Antibody Fv variants against the pilus assembly protein HicB

The target is the bacterial pilus assembly protein HicB: MKDSARYLKIVEWSEDDQCFIGQCPGLIGPCCHGDDETQVYAELCQIVEEWLDILKRDQQPLPPPLRTGICRQNSARP

The starting Fv, with heavy (HC) and light (LC) chains each numbered sequentially: VH: QVQLVQSGAEVKKPGASVKVSCKAFGYTFTDYIIHWVRQAPGQGLEWVGWIDPEKGETRYAQKFQGRVTMTRDTSISTAYMELSRLRSDDTAVYYCARPEAMSWIIIASWGQGTMVTVSS VL: DIQMTQSPSSVSASVGDRVTIACQASQYIDKELNWYQQRPGKAPQLLIYAYDLLRSGVPSRFSGSGSGTDFTLTINSLQPEDFATYYCQQADSKSLTFGGGTKLEIK

Predicted starting complex, target first:
Amino acid sequence: MKDSARYLKIVEWSEDDQCFIGQCPGLIGPCCHGDDETQVYAELCQIVEEWLDILKRDQQPLPPPLRTGICRQNSARP
Amino acid sequence: QVQLVQSGAEVKKPGASVKVSCKAFGYTFTDYIIHWVRQAPGQGLEWVGWIDPEKGETRYAQKFQGRVTMTRDTSISTAYMELSRLRSDDTAVYYCARPEAMSWIIIASWGQGTMVTVSS
Amino acid sequence: DIQMTQSPSSVSASVGDRVTIACQASQYIDKELNWYQQRPGKAPQLLIYAYDLLRSGVPSRFSGSGSGTDFTLTINSLQPEDFATYYCQQADSKSLTFGGGTKLEIK
């Protein structure tokens, strides 16, 4: 599992910008946008992965994820 | 290694247009946006706008809306900025720059700059 | 567009001094603030990203702090190579804005 998957990613509509905005609270703020919500989420995933690589390159501590998953059981996975 | 190489200095008269080029090396050109930033002699940095080379989408600073056009040619990994109806206060060094990540927010790689002089 | 107000516009200091440079945004920008150093005749170089993270190779005498609308760059124990112009820069949802710059001169 990629380290980027452990971070909460948010895509939401911005009334001020009239587009979807992607961010990863606690790691990187608003960093991508677009009219296609699903594409913005895909871009956000790539950006978070790149961001973590930059932090590691610069020997920065990785912030802890803001939230943990709510799946209490792993036995139901496909 | 990321490298941005810009076209040479230009001298223009007021009312003319200028088109500056920026050729990208060392990375996949269509994966990252290109910013344009200018700096008048003795003055600060001024963001002009950006272009997404994959989609051709652009965003311009309000000050330049209507006078600037950004384009690209993906076959030669080159971005362009054209500024029209030049006036003397457009005299500046024009930089192209690439962000550190696919996000637009952090500029890490800069071209060498192109001096554009506008004088009568 | 968000406006960035940078102060002071210039400062004179001596080697070994501690200097602070302020940057204020016209609206809330959270932590998306970068600092650049520009030496005469050179393109700007990134020093600090995400308001307080030093890029690899940047000396630890540089530090960033702040949040919301008010940010500072601090240089502890100035060195001769630190005499340059410093810019803050933010990104909103689709655009970038630079501060007006602070020229750090030798006293």
């Amino acid at each position: 599992m990629k380290d980027s998957a452990r971070y909460l990613k948010i895509v939401e509509w911005s009334e001020d910008d009239q587009c979807f905005i992607g961010q990863c609270p606690g790691l990187i703020g608003p960093c991508c946008h677009g009219d296609d919500e699903t594409q913005v989420y895909a871009e956000l995933c790539q950006i978070v992965e790149e961001w973590l690589d930059i932090l590691k390159r610069d020997q920065q501590p990785l912030p802890p994820p803001l939230r943990t998953g709510i799946c209490r059981q792993n036995s139901a996975r496909p | 290694q990321v490298q941005l190489v810009q076209s040479g200095a230009e001298v223009k008269k007021p009312g003319a247009s200028v088109k500056v080029s920026c050729k990208a090396f060392g990375y996949t050109f269509t994966d990252y946006i290109i910013h344009w930033v200018r700096q008048a002699p003795g003055q600060g940095l001024e963001w002009v706008g950006w272009i997404d080379p994959e989609k051709g989408e652009t965003r311009y600073a309000q000050k330049f809306q209507g006078r600037v056009t950004m384009t690209r040619d993906t076959s030669i990994s080159t971005a362009y900025m054209e500024l029209s109806r030049l006036r003397s206060d457009d005299t500046a060094v024009y930089y192209c720059a690439r962000p550190e990540a696919m996000s637009w927010i952090i500029i890490a790689s800069w071209g060498q700059g192109t001096m554009v002089t506008v004088s009568s | 567009d968000i406006q960035m107000t940078q102060s002071p516009s210039s400062v004179s200091a001596s080697v070994g001094d501690r200097v602070t440079i302020a940057c204020q945004a016209s609206q809330y920008i959270d932590k998306e603030l970068n600092w650049y150093q520009q030496r005469p005749g050179k393109a700007p170089q990134l020093l600090i990203y995400a308001y307080d993270l030093l890029r690899s190779g940047v000396p630890s005498r540089f530090s960033g702090s702040g949040s919301g609308t008010d940010f500072t760059l601090t240089i502890n124990s100035l060195q001769p190579e630190d005499f340059a112009t410093y810019y803050c820069q933010q990104a909103d949802s689709k655009s970038l804005t630079f501060g007006g710059g602070t020229k750090l001169e030798i006293k």

All structures and outcomes here are computed by a structure prediction model, not measured, and real binding may differ.

Step 1. What does LC L54V + S56P do, given that the old residues make backbone hydrogen bonds to target Q60 and D58, respectively? Prediction: The variant ranks about level with the starting design, which remains the incumbent, or best design so far. LC V54 keeps its bond, while LC P56 rests against target D58 without one. Proline has no backbone NH to donate, and that bond seems dispensable.

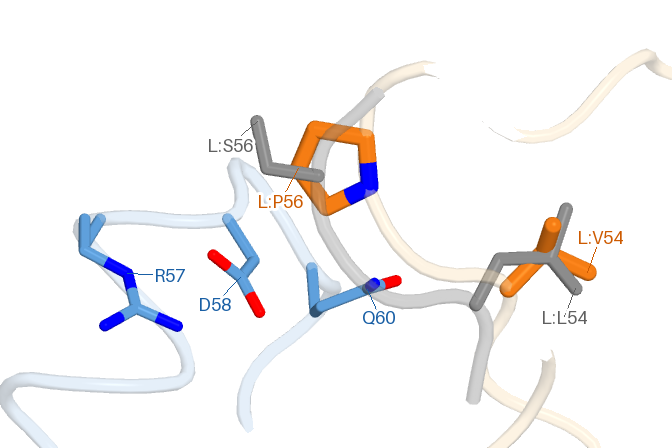
LC L54V + S56P near target R57, D58 and Q60, with old side chains gray, new ones orange and target residues blue. The close-ups each come from a single predicted structure, whose polar contacts are dashed; some don't hold up in repeat predictions, and the text doesn't count them.

Step 2. HC S103, in CDR-H3, hydrogen-bonds to the backbone of target C31 and nestles against C31 and I47, while LC L53 touches target Q60. What follows from HC S103D + LC L53Q? Prediction: The pair ranks far worse than the incumbent. The model cannot place this Fv reliably, so its contacts are unknown. Burying a charge beside target I47 is a plausible cause, but the two edits cannot be separated.

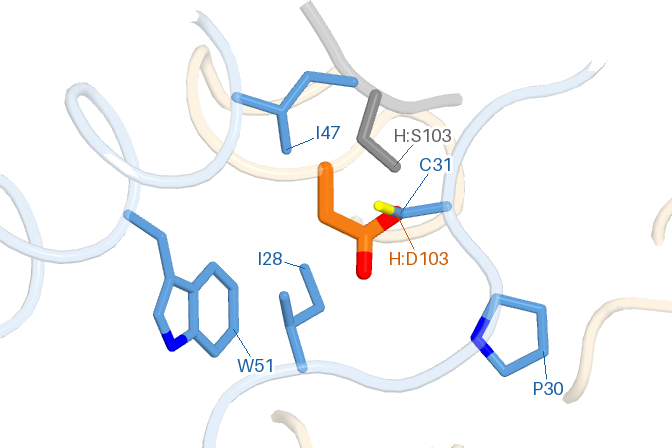
HC S103D, laid onto the earlier design's pose, with target I28, P30, C31, I47 and W51.

Step 3. How does LC E32N fare, where the CDR-L1 glutamate lies against target G29 and P30 and hydrogen-bonds to the G29 backbone? Prediction: The modelled interaction is about as strong as before, and the incumbent stays. The shorter asparagine makes no lasting contact, which suggests that the glutamate's contacts add little.

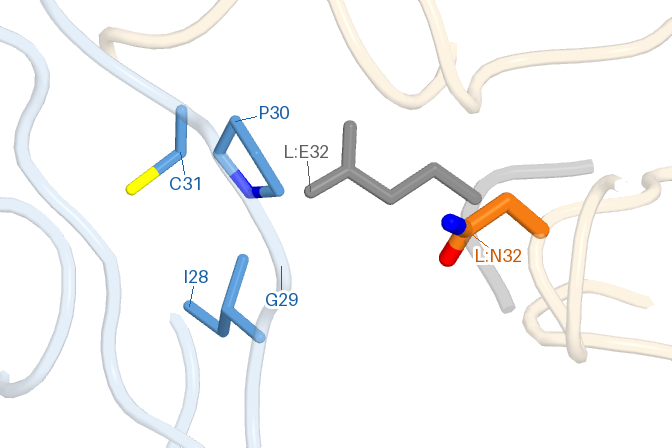
LC E32N beside target I28, G29, P30 and C31.

Step 4. What happens when HC I105T replaces a CDR-H3 isoleucine that leans on target C31? Prediction: The ranking hardly moves, and the edit is not kept. Threonine only grazes target P30, while HC E57 gains a hydrogen bond to target H33. Either the lost packing matters little or the new bond offsets it.

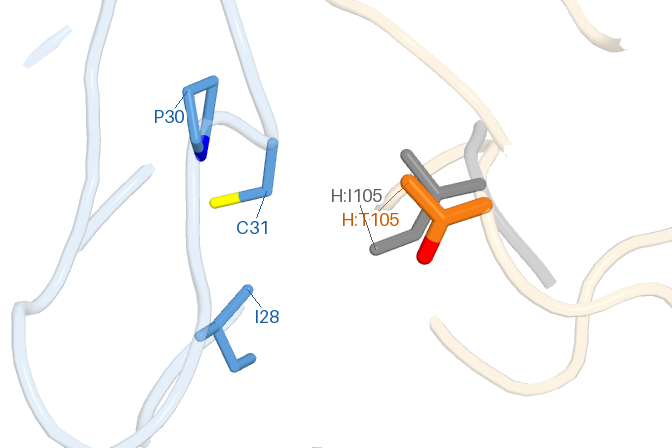
HC I105T with target I28, P30 and C31.

Step 5. HC M102, in CDR-H3, touches target Q46 and E50 and bonds to E50 through its own backbone, while LC K94, in CDR-L3, lies on target H33. What does HC M102T + LC K94R do? Prediction: This is a better predicted binder and becomes the incumbent. Threonine adds a side-chain hydrogen bond to target E50, as HC Y32 loses its own. Arginine forms a salt bridge with target D17 and hydrogen-bonds to the D17 backbone and to H33. Elsewhere, HC K55 pairs with target E43 and HC E57 bonds to target H33. Arginine's ability to serve several polar partners probably helps, though neither edit can claim the gain alone.

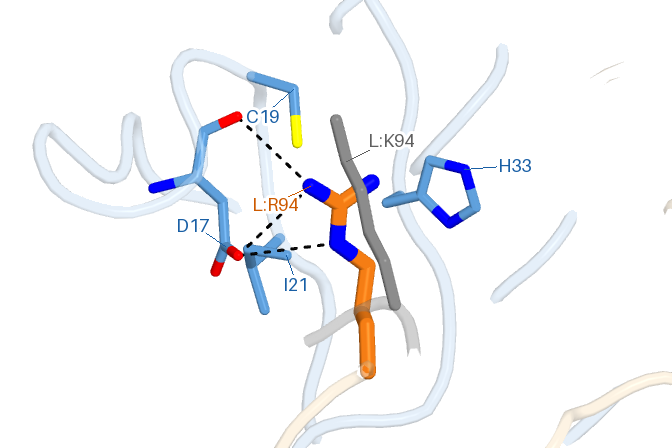
LC K94R with target D17, C19, I21 and H33.

Step 6. What comes of HC I33Y, at a CDR-H1 position with no consistent target contact? Prediction: It scores above the incumbent and is carried forward. Tyrosine just brushes target H33. LC K31 gains a hydrogen bond to the backbone of target G26, while HC E57 loses its packing on target H33 and HC R59 its salt bridge to target D17. These mixed changes do not clearly explain the gain.

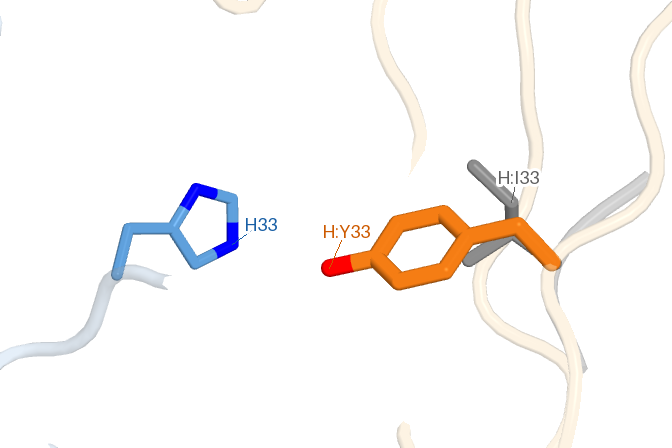
HC I33Y next to target H33.

Step 7. In CDR-H2, HC E57 hydrogen-bonds to target H33 and HC R59 lightly touches target D17. How does HC E57H + R59K compare? Prediction: The calculation disfavors the pair. Histidine finds no stable partner, and lysine remains at the fringe of target D17. The lost bond may be responsible, although the lysine could also contribute.

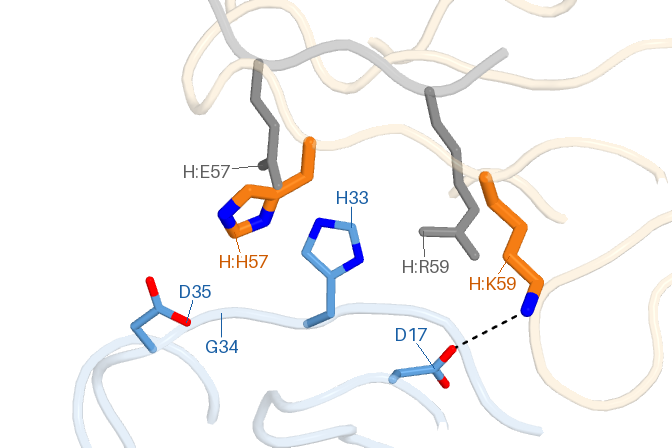
HC E57H + R59K with target D17, H33, G34 and D35.

Step 8. What is the effect of LC Y51F, where the CDR-L2 tyrosine makes no regular contact with the target? Prediction: It scores about the same, leaving the incumbent in place. Phenylalanine does not engage the target either, so the hydroxyl probably has no role at the interface.

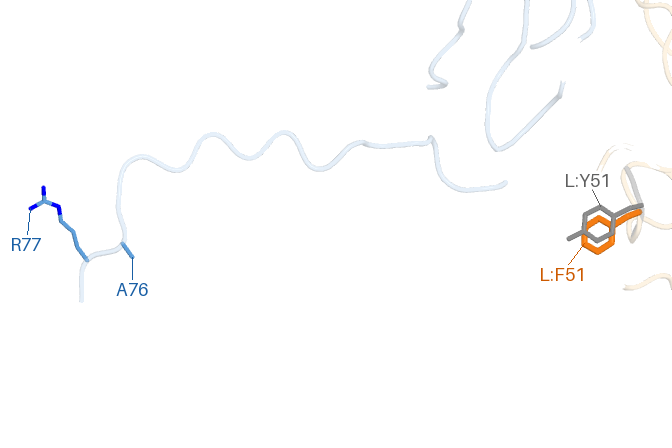
LC Y51F with target A76 and R77.

Step 9. What does HC S103N do at the serine that bonds to the target C31 backbone and fits against C31 and I47? Prediction: The modelled interaction gets much weaker. Asparagine still touches target I47 but loses C31. HC I105 also comes off target W51, and LC K31 and R94 lose their bonds to the target backbone. Together with step 2, this suggests a tight site that suits a small hydroxyl and accommodates larger polar groups poorly.

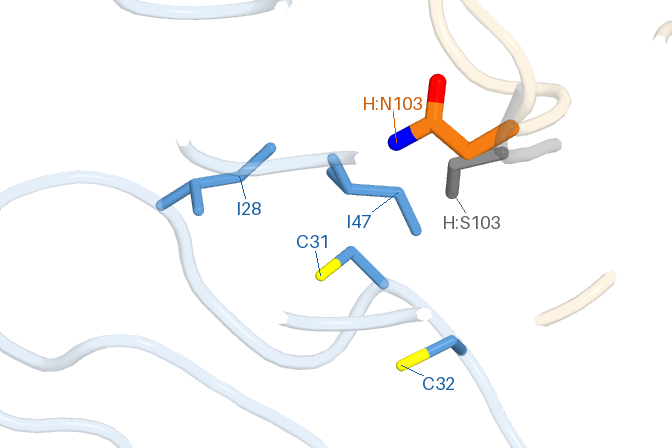
HC S103N among target I28, C31, C32 and I47.

Step 10. HC Y33 skims target H33, while the framework residue LC Y49 lies across target W51, I54, L55 and D58 and hydrogen-bonds to D58. What about HC Y33F + LC Y49L? Prediction: The result is a far poorer predicted binder. HC F33 keeps its faint contact, but LC L49 reaches only target W51. Losing the ring's broad cover of the target helix, along with its hydroxyl bond, is the likelier cause, though neither edit is tested alone.

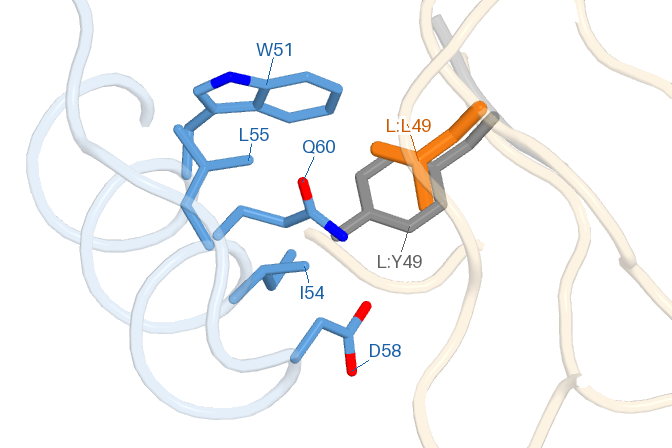
LC Y49L with target W51, I54, L55, D58 and Q60.

Step 11. How does LC S56E fare, where the CDR-L2 serine touches target D58 and makes a backbone hydrogen bond to it? Prediction: It ranks alongside the incumbent and is not adopted. Glutamate keeps the bond and adds a salt bridge to target R57, but also brings its charge close to the acidic D58. Attraction and repulsion may cancel.

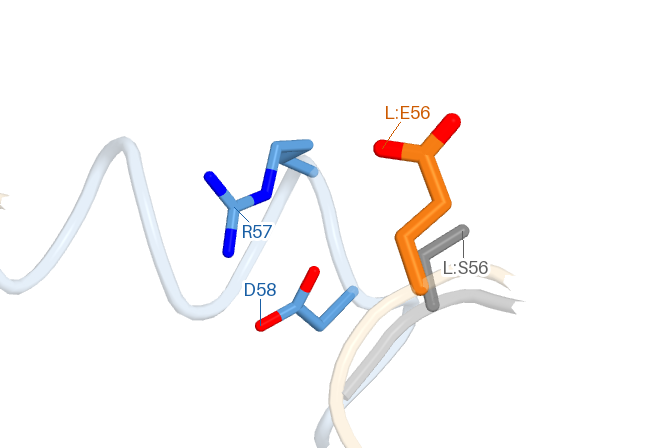
LC S56E beside target R57 and D58.

Step 12. HC E57 hydrogen-bonds to target H33, and LC R94 holds both target D17 and H33. What follows from HC E57Y + LC R94N? Prediction: The variant scores far below the incumbent. Tyrosine bonds to target D35 instead, and the short, neutral asparagine scarcely reaches target D17. Losing the arginine's salt bridge and both hydrogen bonds to target H33 probably explains the drop, with each edit's share unknown.

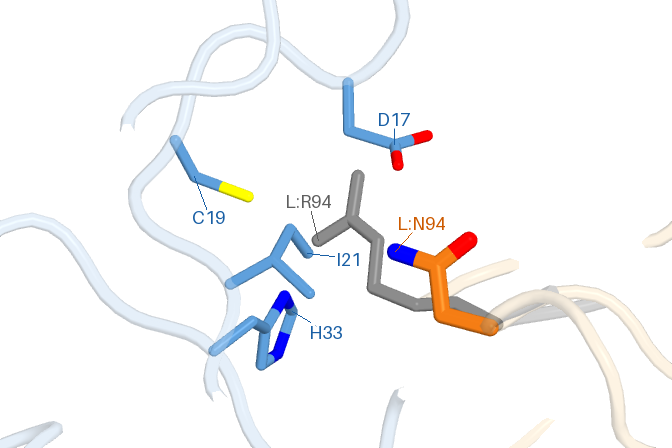
LC R94N with target D17, C19, I21 and H33.

Step 13. What does HC A101T + I106L do in CDR-H3, where the alanine touches target E50 and the isoleucine target W51? Prediction: The modelled interaction gets stronger, and both edits enter the incumbent. Threonine stays on target E50, while leucine spans target W51 and I54. HC R59 regains its salt bridge to target D17 and LC R94 reaches target I21, though LC K31 and A50 lose contacts. Leucine's different branching may fit the helix's hydrophobic face better, but the gain belongs to the pair.

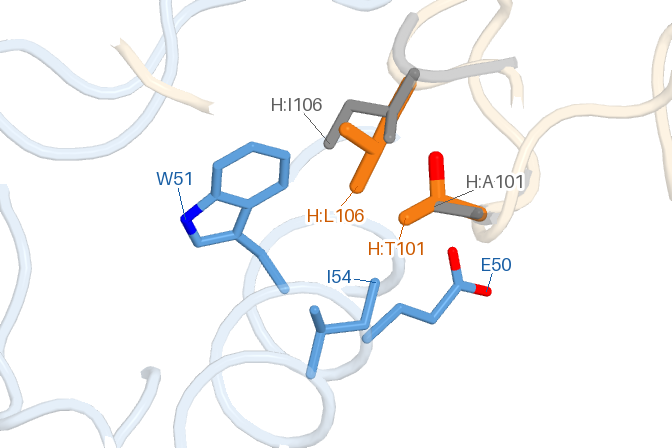
HC A101T + I106L with target E50, W51 and I54.

Step 14. HC T101 sits against target E50. What happens with HC T101K? Prediction: The calculation strongly disfavors it. Lysine touches target E50 and I54 without forming a salt bridge, and some packing is added elsewhere, so the contacts do not explain the loss. One possibility is that a long, charged side chain is costly to confine where alanine and threonine fit.

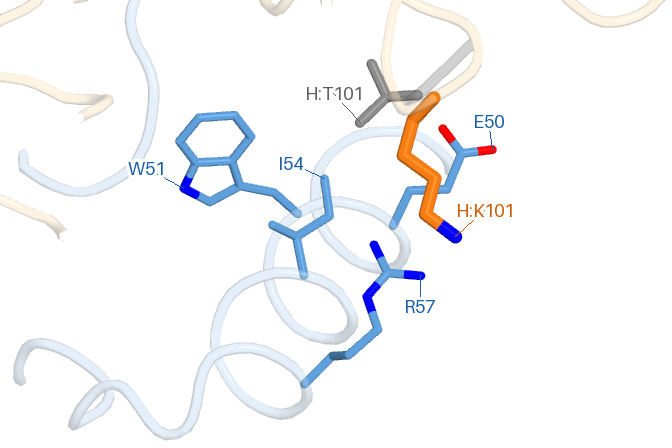
HC T101K near target E50, W51, I54 and R57.

Step 15. In the incumbent, HC I105 rests on target W51, and LC S56 touches and bonds to target D58. How does HC I105V + LC S56D compare? Prediction: Predicted binding is essentially unchanged, and neither edit is kept. Valine contacts target C31 instead, and aspartate preserves the serine's contacts. Both positions appear tolerant, in line with steps 1, 4 and 11.

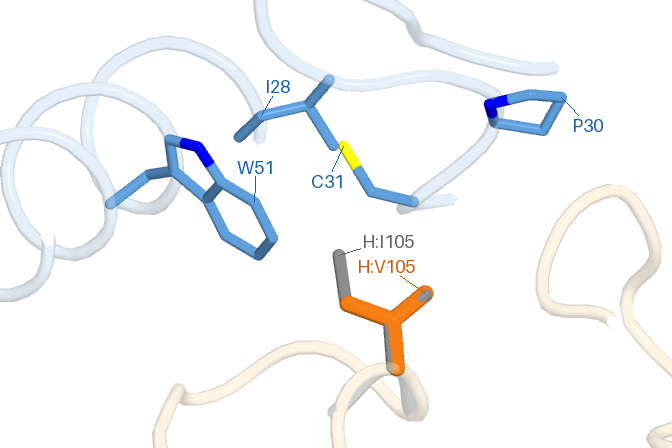
HC I105V with target I28, P30, C31 and W51.

Step 16. What comes of HC E100P, where the CDR-H3 glutamate forms a salt bridge with target R57? Prediction: It ranks worse than the incumbent. Proline settles against target I54, the salt bridge disappears, and LC R94 loses its hydrogen bond to target H33. Contacts gained elsewhere apparently do not compensate, nor does relief of the like-charge approach between LC R55 and target R57. Proline may also constrain the loop.

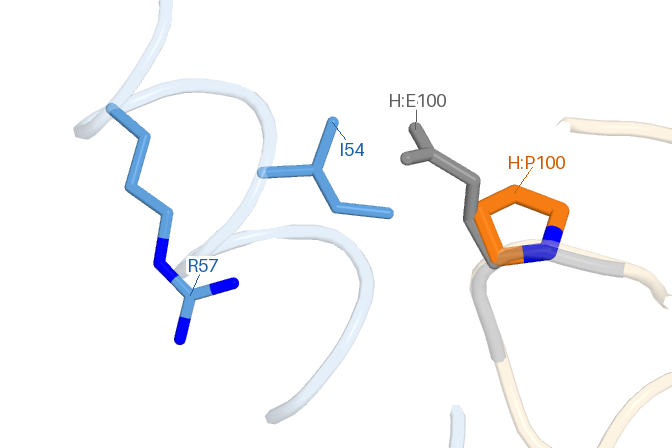
HC E100P beside target I54 and R57.

Step 17. HC K55, in CDR-H2, forms a salt bridge with target E43, and HC I105 contacts target W51. What does HC K55P + I105V do? Prediction: The calculation has no clear preference, so the incumbent stands. Proline leaves the target, valine again moves to target C31, and HC Y33 gains a hydrogen bond to target H33. The salt bridge seems either minor or replaceable.

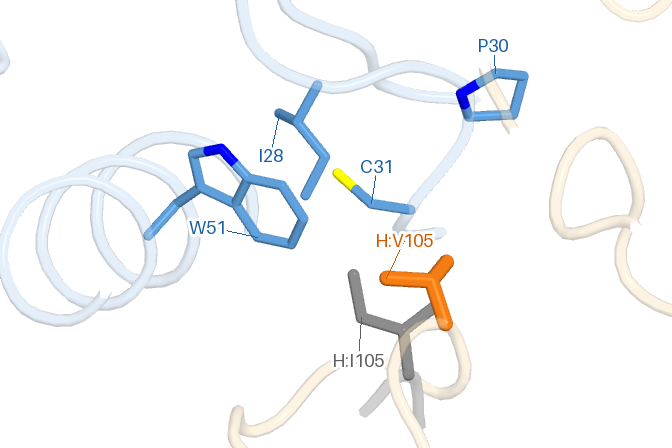
HC I105V among target I28, P30, C31 and W51.

Step 18. How does HC T102S fare, where threonine presses on target E50 and hydrogen-bonds to it through both backbone and side chain? Prediction: The two designs score about equally, and threonine stays. Serine keeps both bonds but gives up the packing, suggesting that the methyl group adds little.

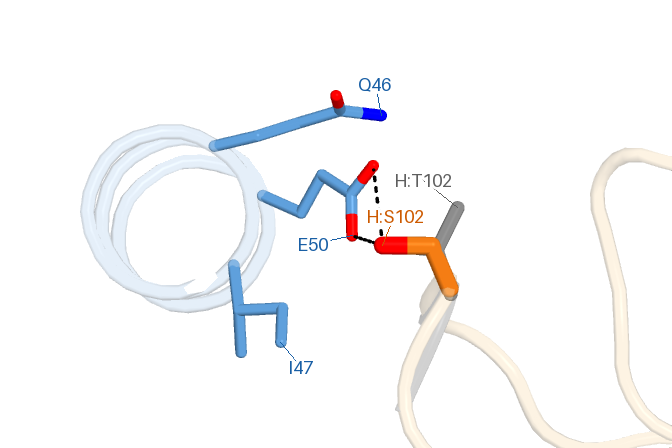
HC T102S with target Q46, I47 and E50.

The best design overall is the incumbent from step 13, carrying HC I33Y + A101T + M102T + I106L and LC K94R. It ranks far better than the start, and its interface is predicted with confidence.

Its sequence: VH: QVQLVQSGAEVKKPGASVKVSCKAFGYTFTDYYIHWVRQAPGQGLEWVGWIDPEKGETRYAQKFQGRVTMTRDTSISTAYMELSRLRSDDTAVYYCARPETTSWILIASWGQGTMVTVSS VL: DIQMTQSPSSVSASVGDRVTIACQASQYIDKELNWYQQRPGKAPQLLIYAYDLLRSGVPSRFSGSGSGTDFTLTINSLQPEDFATYYCQQADSRSLTFGGGTKLEIK

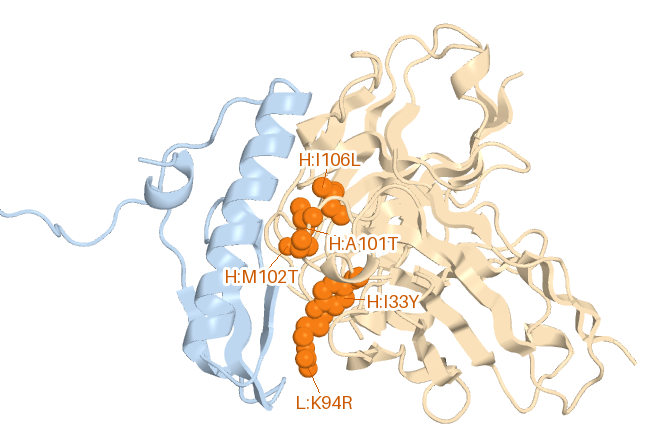
The whole final complex, with the target pale blue, the binder pale orange and side chains that differ from the start as orange spheres.

What does HicB want from a binder? Along the target strand from C31 to H33, the predictions favor a small hydroxyl at HC 103, where serine bonds to the backbone. HC W104 covers the same strand but is never varied. They also favor arginine at LC 94, linking target D17 and H33, and glutamate at HC 57, although both preferences rest on paired edits. Tyrosine is preferred to isoleucine at HC 33, for unclear reasons.

Along the target helix, the predictions favor tyrosine at LC 49 and leucine at HC 106 over the hydrophobic patch around target W51 and I54, with compact threonines at HC 101 and 102 beside target E50. This evidence also comes largely from paired edits, and serine does about as well at HC 102. Glutamate is favored at HC 100, opposite target R57.

The calculations argue against asparagine, and probably aspartate, at HC 103, lysine at HC 101 and proline at HC 100. They also disfavor the pairs that shorten LC Y49 or LC R94. The edits tried at LC 32, 51, 54 and 56 and at HC 55 and 105 make little predicted difference, even when a hydrogen bond or salt bridge comes or goes.